# Nanobody design against a Paenibacillus DUF3298 protein

The target is a DUF3298 domain-containing protein from Paenibacillus.

Target sequence: MAPDGVSYYLKSDGTGSPAGMISLEVITEGSTGGTDMPRIDTYNVSNSAAASRVTLSGLLGEGYKDRLDADILAHMKKEPENYFLKDYKGTLQEQTFYIENGELVIVFPKYSIAPGYVGSPEFRFNLKG

Starting nanobody, numbered sequentially along the chain: QVQLQESGGGLVQAGGSLRLSCAASGTTFKIDSMGWYRQAPGKERELVAGITSNGGPLYADSVKSRFTISRDNAKNTVYLQMNSLKPEDTAVYYCAAESREDRSNEYWGQGTQVTVSS

Modelled complex:
């Protein structure tokens, strides 16, 4: 069996917007243990005085989930054939996201909100509003 | 346990039509989506068309307007109407079914050969 592949994608290197934001996406394909599903992990760190973990609540403020979930649902309704729309329950408790070019990118696992043939859906939002 | 049975493949002249059918049996859970994939010799398997239980079809660009996917939820059966067939459509066509209620997620048929002669 071919060795598993791990790909690293630096989405933000700290020099863009927001300043000091480092964001990394790691894609692990082909796992030992029989799953075909790629695993997507993200790491988000503020490169301020002390490196600290970035959270969605820190980026978007208190109460962010209702607003974010409504925005994602609105996008899904524009292309309802791509999603399991009636079963959508919003962003996950441990929601995968990355920062790229001043945008927040929310990533859903394959099969979670869409058929496998749609892949791992992403939704992009400007951080300045 | 879940079994997919394809039918309708065969040999057809360019410009002709075929209708593929695929029935899923042996399931006690909801089938969330069904679809057709194809694989020509030496090429990767590719999506042709997919459809959810809510009836919203999605097509590969190469088959839009020529192929129509439809689904009978009561029979757990998906159909692919293939019109204006081209030699480039020659491939083994595989039916797939997917359920989020089952940890296996995906089930595949054995495939049916479609051959389009020029």
């Amino acid at each position: 069996m071919a060795p598993d592949g791990v790909s690293y994608y630096l989405k933000s290197d700290g020099t863009g917007s927001p300043a000091g934001m480092i964001s990394l996406e790691v894609i692990t394909e082909g796992s030992t243990g029989g799953t075909d599903m790629p695993r997507i992990d993200t790491y988000n760190v503020s490169n301020s005085a002390a490196a600290s973990r970035v959270t969605l609540s820190g980026l978007l403020g208190e109460g962010y989930k209702d607003r974010l979930d409504a925005d994602i649902l609105a996008h899904m309704k524009k292309e309802p054939e791509n999603y399991f729309l009636k079963d959508y329950k919003g962003t996950l408790q441990e929601q995968t996201f990355y920062i790229e070019n001043g945008e927040l990118v929310i990533v859903f696992p394959k099969y979670s909100i869409a058929p496998g043939y749609v892949g791992s859906p992403e939704f992009r939002f400007n951080l300045k509003g | 346990q879940v079994q997919l049975q394809e039918s309708g493949g065969g040999l057809v002249q360019a410009g002709g039509s075929l209708r593929l059918s695929c029935a899923a049996s042996g399931t006690t859970f909801k089938i969330d989506s069904m679809g057709w994939y194809r694989q020509a010799p030496g090429k990767e398997r590719e999506l042709v068309a997919g459809i959810t239980s809510n009836g919203g079809p999605l097509y590969a660009d190469s088959v839009k307007s020529r192929f129509t996917i439809s689904r009978d939820n009561a029979k757990n059966t998906v159909y692919l109407q293939m019109n204006s067939l081209k030699p480039e459509d020659t491939a083994v066509y595989y039916c797939a079914a997917e359920s989020r209620e089952d940890r296996s997620n995906e089930y595949w048929g054995q495939g049916t050969q479609v051959t389009v002669s020029s």

All structures and binding effects here are computed predictions, and none are measured.

## The CDR loops around target Phe84 and Pro115

Step 1 changes binder Ser33 to Trp in CDR1, where the serine rests against target Pro115. Swapped into the parent (the best design so far), the change is predicted to impair binding. The variant has no reliable docked position, probably because the indole is too large for the space.

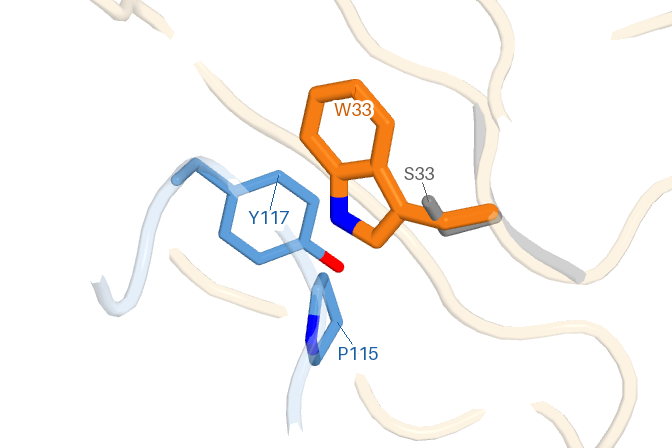
Ser33 to Trp, overlaid on the parent's pose near target Pro115 and Tyr117, with the old side chain gray, the new one orange and target residues blue. Only one of the repeated predictions is pictured each time, with dashes for its possible hydrogen bonds; some don't hold up in repeat predictions, and the text doesn't count them.

Step 2 changes Asp32 to Ser in CDR1. The aspartate touches target Phe84 and lies near the like charge of target Asp87. Once Ser32 is in the sequence, predicted affinity is lower, and the pose becomes uncertain. Any relief of repulsion seems to be outweighed, perhaps by lost packing or an altered loop shape.

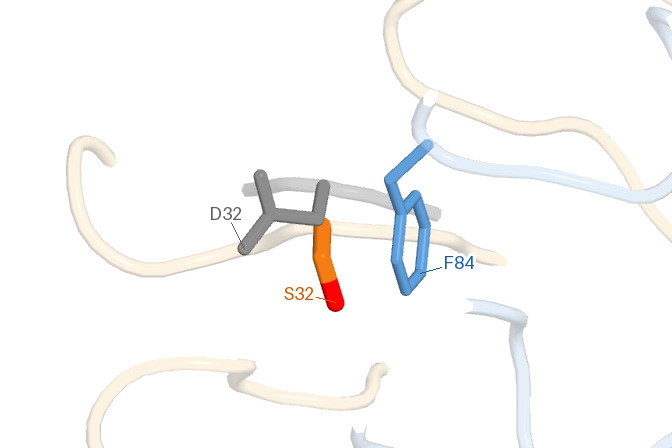
Asp32 to Ser beside target Phe84.

Step 3 pairs Gly56 to His in CDR2 with Glu98 to Trp in CDR3. Gly56 grazes target Glu81, while Glu98 lies against target Tyr111 and Pro115 and hydrogen-bonds to the target's Gly116 backbone. The predicted result is a loss relative to the parent. No dependable pose emerges, and either added ring could be responsible.

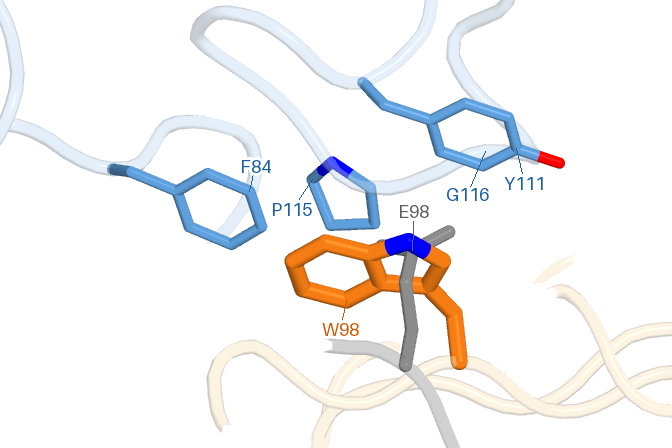
Glu98 to Trp among target Phe84, Tyr111, Pro115 and Gly116.

Step 4 combines Ile51 to Thr in CDR2 with Arg100 to Thr in CDR3. The Ile51 backbone hydrogen-bonds to target Tyr117, and Arg100 leans on target Phe84 and forms a salt bridge with target Asp87. The pair is expected to make the binder inferior to the parent. Its placement is unresolved. Losing the salt bridge is a plausible cause, although Thr51 may also contribute.

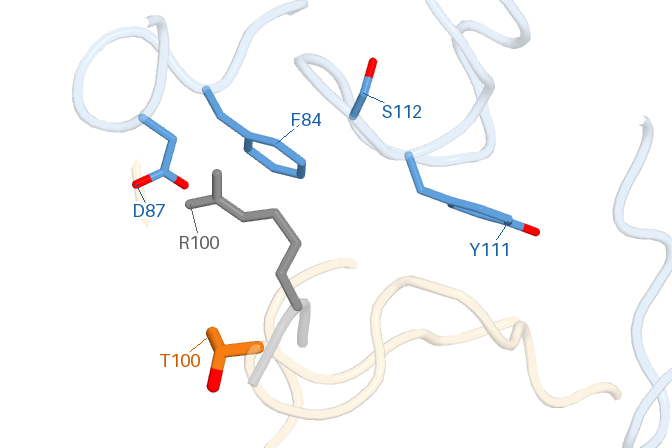
Arg100 to Thr near target Phe84, Asp87, Tyr111 and Ser112.

Step 5 changes Thr52 to Ile in CDR2, where the threonine contacts target Phe84. The binder ends up with better predicted binding. Ile52 reaches target Tyr83 and Pro115 as well as Phe84. Trading a hydroxyl for an ethyl group likely fills this nonpolar patch more completely, and Ile52 is carried forward.

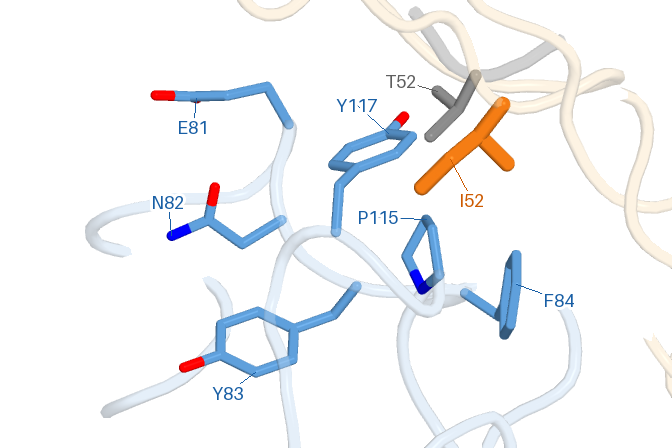
Thr52 to Ile near target Tyr83, Phe84 and Pro115.

## CDR3 near target Thr35 and Tyr111

Step 6 changes Arg103 to Glu, at a position that only brushes target Thr35. Versus the parent, the variant is predicted to bind about equally well. Glu103 makes no lasting target contact, suggesting that charge matters little at this edge. Arg103 stays.

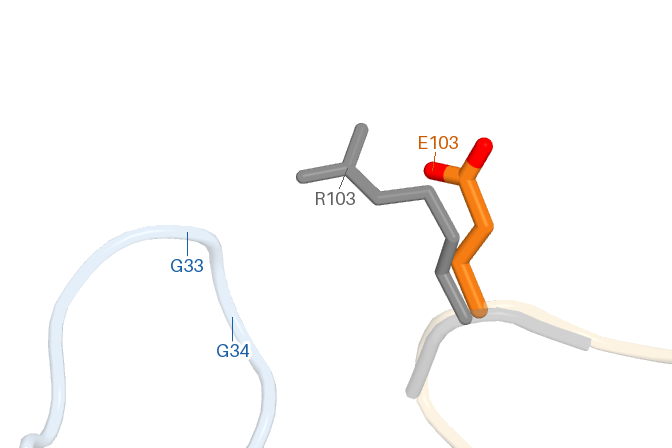
Arg103 to Glu near target Gly33 and Gly34.

Step 7 changes Glu98 to Tyr, replacing the residue that contacts target Tyr111, Pro115 and the Gly116 backbone. The change severely impairs predicted binding. As with Trp98, the model cannot place the binder reliably. An aromatic ring probably crowds the site and cannot reproduce the carboxylate's hydrogen bond.

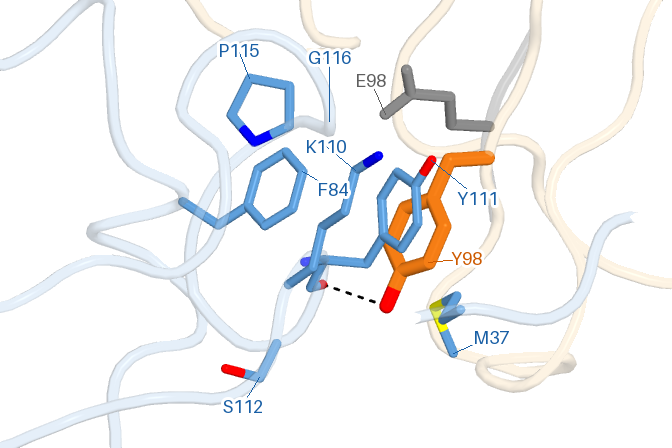
Glu98 to Tyr near target Tyr111, Pro115 and Gly116.

## CDR1 and CDR2 across the target's 80s stretch and Tyr117

Step 8 changes Gly50 to Trp in CDR2, where the glycine lightly touches target Tyr117. With Trp50 in place, expected affinity is far lower. No convincing complex forms, possibly because the target tyrosine needs the room that glycine leaves open.

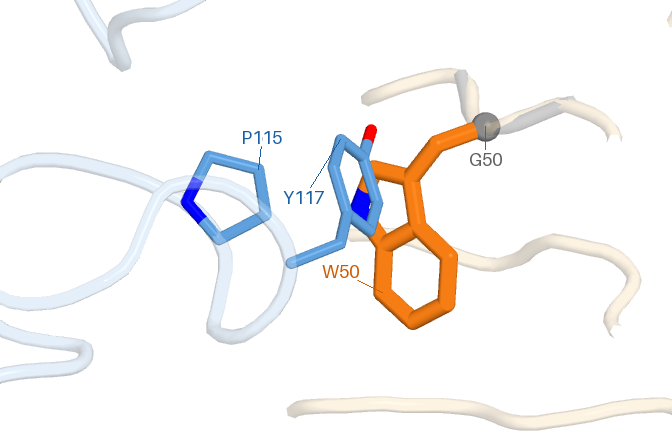
Gly50 to Trp, overlaid on the parent's pose near target Pro115 and Tyr117.

Step 9 changes Ser33 to Ala, next to target Pro115. The computed result is a gain over the parent. Ala33 keeps the proline contact, while binder Arg100 loses its packing against target Ser112. The contacts do not explain the gain, but a small methyl group may suit the proline ring better than a hydroxyl or a bulky indole. Ala33 is carried forward.

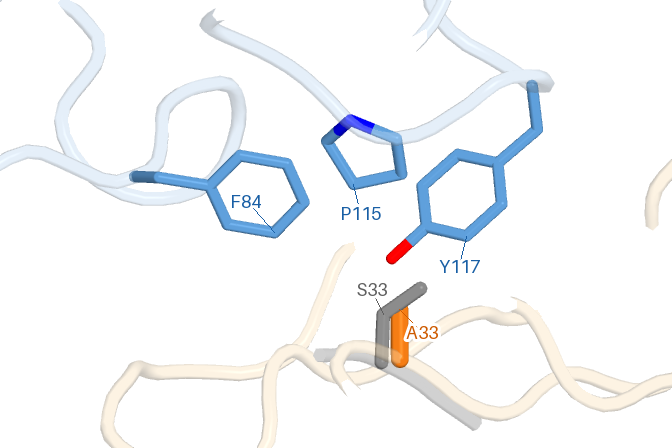
Ser33 to Ala near target Phe84, Pro115 and Tyr117.

Step 10 changes Gly55 to Lys in CDR2, at a position with no consistent target contact. This is predicted to leave the binder far inferior to the parent. Lys55 only skims target Pro80, Glu81 and Leu85, and binder Arg100 gains a hydrogen bond to the target's Ser112 backbone. These contacts do not account for the drop, which may reflect glycine's role in letting the loop turn.

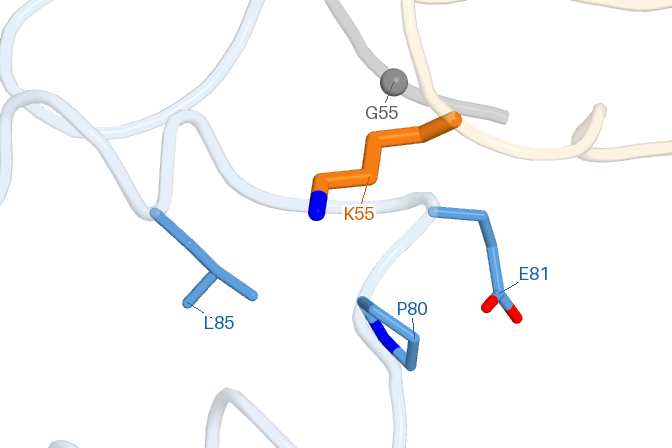
Gly55 to Lys near target Pro80, Glu81 and Leu85.

Step 11 changes Lys30 to Tyr in CDR1, where the lysine has marginal contact with target Asp87. The binder ends up binding worse in the model. Tyr30 finds no steady partner, although binder Arg100 regains contact with target Ser112. A positive charge near the aspartate likely helps even without close packing.

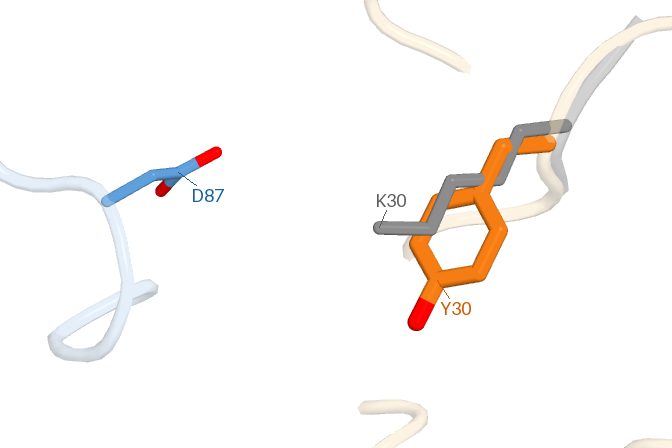
Lys30 to Tyr near target Asp87.

Step 12 changes Leu58 to Arg in CDR2, where the leucine lies against target Glu81 and Tyr117. Predicted binding roughly matches the parent's. Arg58 keeps both contacts and hydrogen-bonds to target Asn82, and binder framework residue Tyr37 now meets target Tyr117. The cost of stripping water from the charged group may offset the new bond. Leu58 stays.

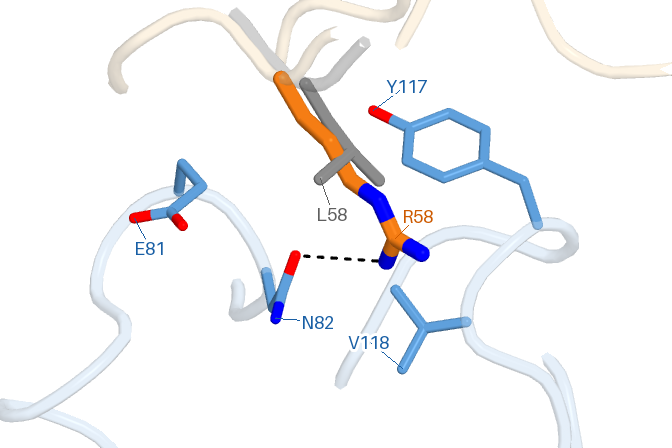
Leu58 to Arg near target Glu81, Asn82 and Tyr117.

## CDR2 and the flanks of the interface

Step 13 pairs Gly55 to Lys with Ser104 to Pro in CDR3. Gly55 has no regular partner, and Ser104 grazes target Thr35. Together, the changes leave predicted binding about the same. Lys55 touches target Glu81 and hydrogen-bonds to the target backbone at Pro80 and Tyr83. Pro104 meets target Met37 and Tyr111, and binder Ile52 reaches target Asn82. However, binder Leu58 loses target Glu81, and binder Arg100 and Asn105 lose target Tyr111. The pose seems to shift, trading contacts and making Lys55 tolerable. Neither change is kept.

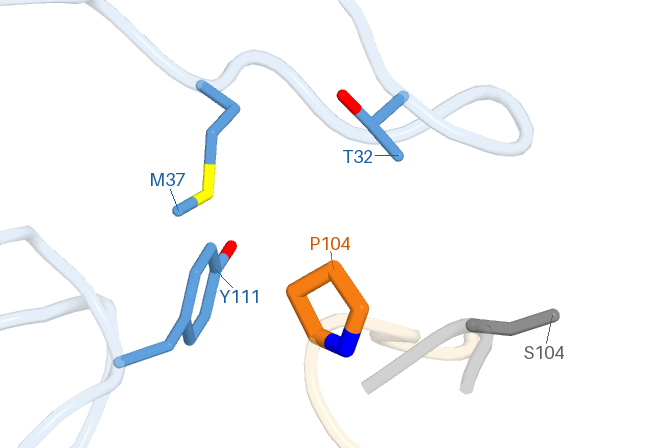
Ser104 to Pro near target Thr32, Met37 and Tyr111, with the old binder overlaid on the new pose.

Step 14 changes Ser104 to Pro alone, again replacing a light touch on target Thr35. Expected affinity is essentially unchanged. Here Pro104 has no persistent target contact, so its packing in step 13 apparently depends on Lys55. Ser104 stays.

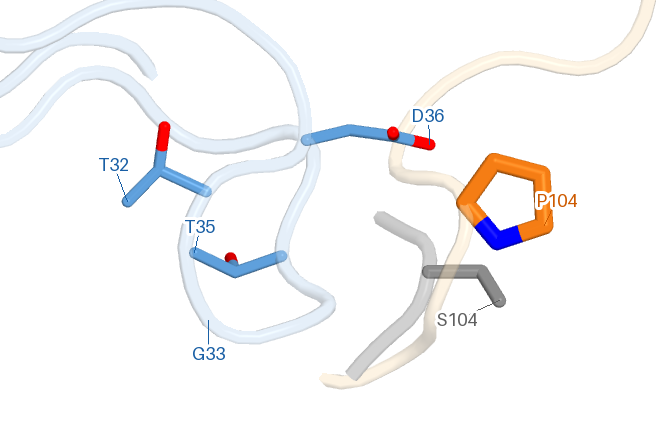
Ser104 to Pro near target Thr32, Gly33, Thr35 and Asp36.

Step 15 combines Ala33 to Val with Gly56 to Leu. Ala33 sits against target Pro115, and Gly56 brushes target Glu81. The predicted result is a large loss relative to the parent, and the pose is undefined. Both changes add bulk where earlier enlargements also accompany losses, so crowding is plausible but cannot be assigned to either.

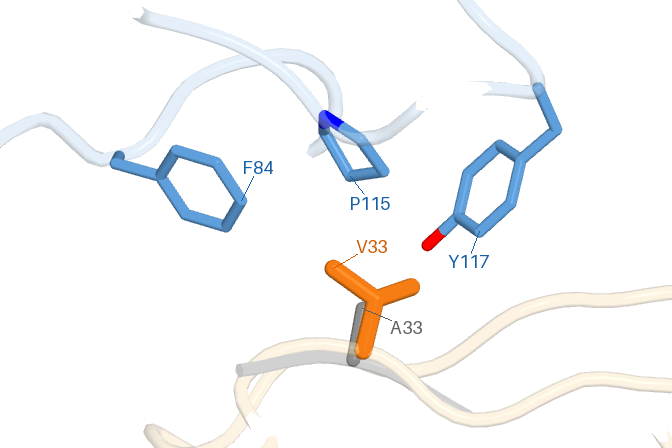
Ala33 to Val, overlaid on the parent's pose near target Phe84, Pro115 and Tyr117.

Step 16 changes Gly50 to Ile, at the faint contact with target Tyr117. This is expected to make the binder much weaker than the parent. Again no trustworthy pose appears. Isoleucine is considerably smaller than tryptophan, so the space here seems very tight.

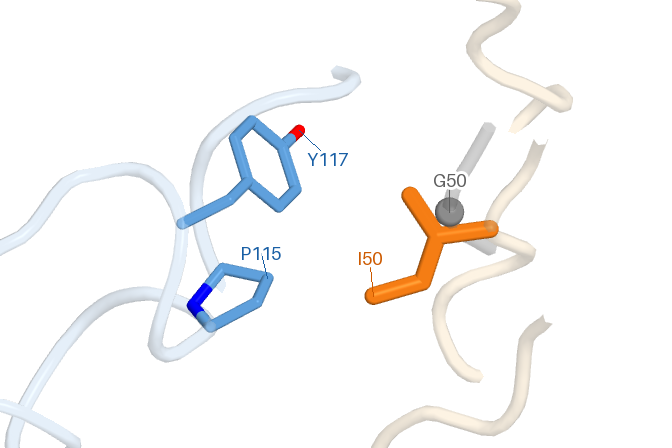
Gly50 to Ile near target Pro115 and Tyr117.

Step 17 pairs Leu58 to Lys with Asn105 to Val in CDR3. Leu58 contacts target Glu81 and Tyr117, and Asn105 rests on target Tyr111. The binder ends up with stronger predicted binding. Lys58 keeps the leucine's contacts and hydrogen-bonds to target Asn82, while Val105 lies against target Thr35 and Tyr111. Binder Arg100 also gains a hydrogen bond to the target's Ser112 backbone. Lysine may suit the acidic neighbor and valine the aromatic ring, but neither is tested alone, and Arg58 makes a similar bond without a gain. Both changes are carried forward.

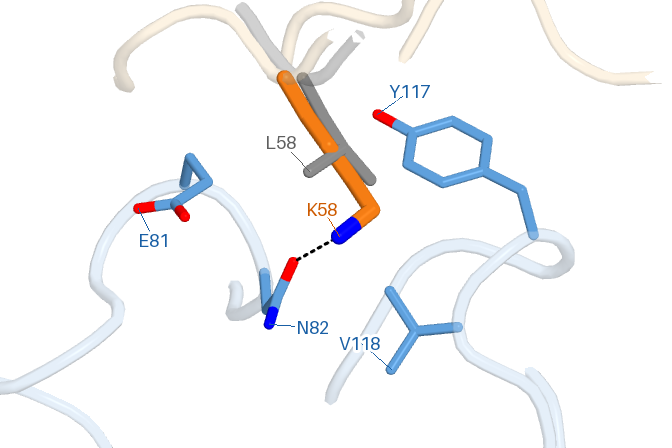
Leu58 to Lys near target Glu81, Asn82 and Tyr117.

Step 18 combines Ile52 to Thr with Ser104 to Gly. Ile52 contacts target Tyr83, Phe84 and Pro115, and the Ser104 backbone now hydrogen-bonds to target Thr35. Versus the parent, the variant is predicted to bind far worse. Thr52 no longer reaches Tyr83, and Gly104 only skims Thr35 and target Tyr111. Binder Lys58 loses target Glu81, and binder Val105 loses target Tyr111. Step 5 suggests that the return to threonine explains part of the loss, and glycine may also loosen CDR3.

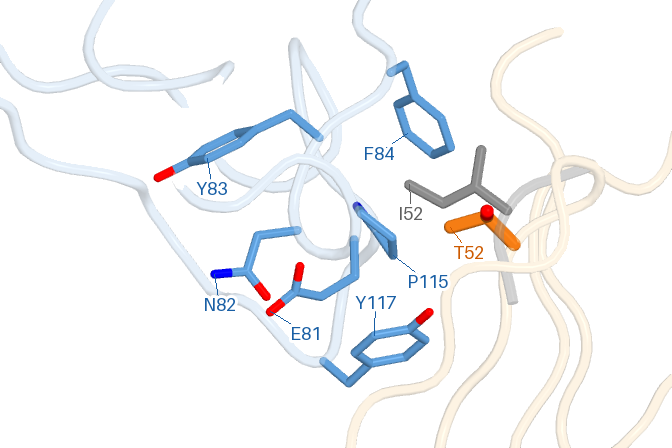
Ile52 to Thr near target Tyr83, Phe84 and Pro115.

## The resulting complex

The best design comes from step 17 and carries Ser33 to Ala, Thr52 to Ile, Leu58 to Lys and Asn105 to Val. It is predicted to bind far better than the starting nanobody, with moderate confidence in the modelled interface.

Final sequence: QVQLQESGGGLVQAGGSLRLSCAASGTTFKIDAMGWYRQAPGKERELVAGIISNGGPKYADSVKSRFTISRDNAKNTVYLQMNSLKPEDTAVYYCAAESREDRSVEYWGQGTQVTVSS

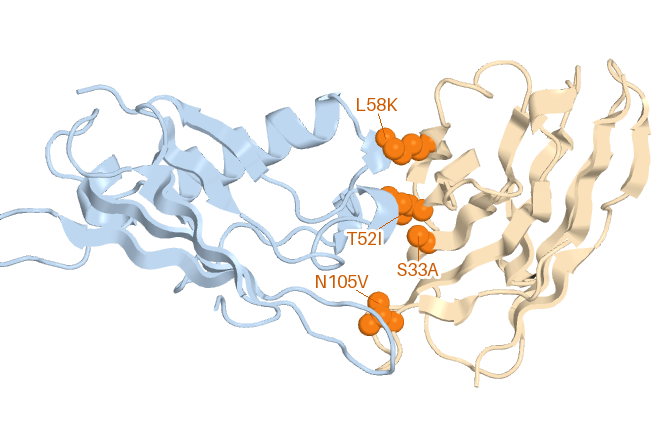
The whole final complex, with the target pale blue, the binder pale orange and side chains that differ from the start as orange spheres.

## What the target wants from a binder

At the center, the predictions favor closely fitted nonpolar side chains: binder Ile52 against target Tyr83, Phe84 and Pro115, and a small Ala33 against that proline. Target Tyr117 is met by binder Tyr37, Leu47, Lys58 and the Ile51 backbone, and it appears to need the space left by binder Gly50.

Around this center, the models favor keeping binder Glu98 for its hydrogen bond to the target's Gly116 backbone, and Lys30 and Arg100 for their salt bridges to target Asp87 in the final complex. Binder Asp32 is preferred to serine despite the nearby like charge. On the flanks, binder Lys58 near target Glu81 and Asn82 and binder Val105 on target Tyr111 are favored as a pair, with binder Glu106 hydrogen-bonding to that tyrosine. Binder positions 103 and 104 tolerate Glu and Pro, respectively, without benefit.

The predictions argue against bulk at binder positions 33 and 50, aromatic rings at 30 and 98, threonine at 52, and lysine at 55 on its own. Enlarging Gly56 also looks unfavorable, although it is only tested alongside other changes.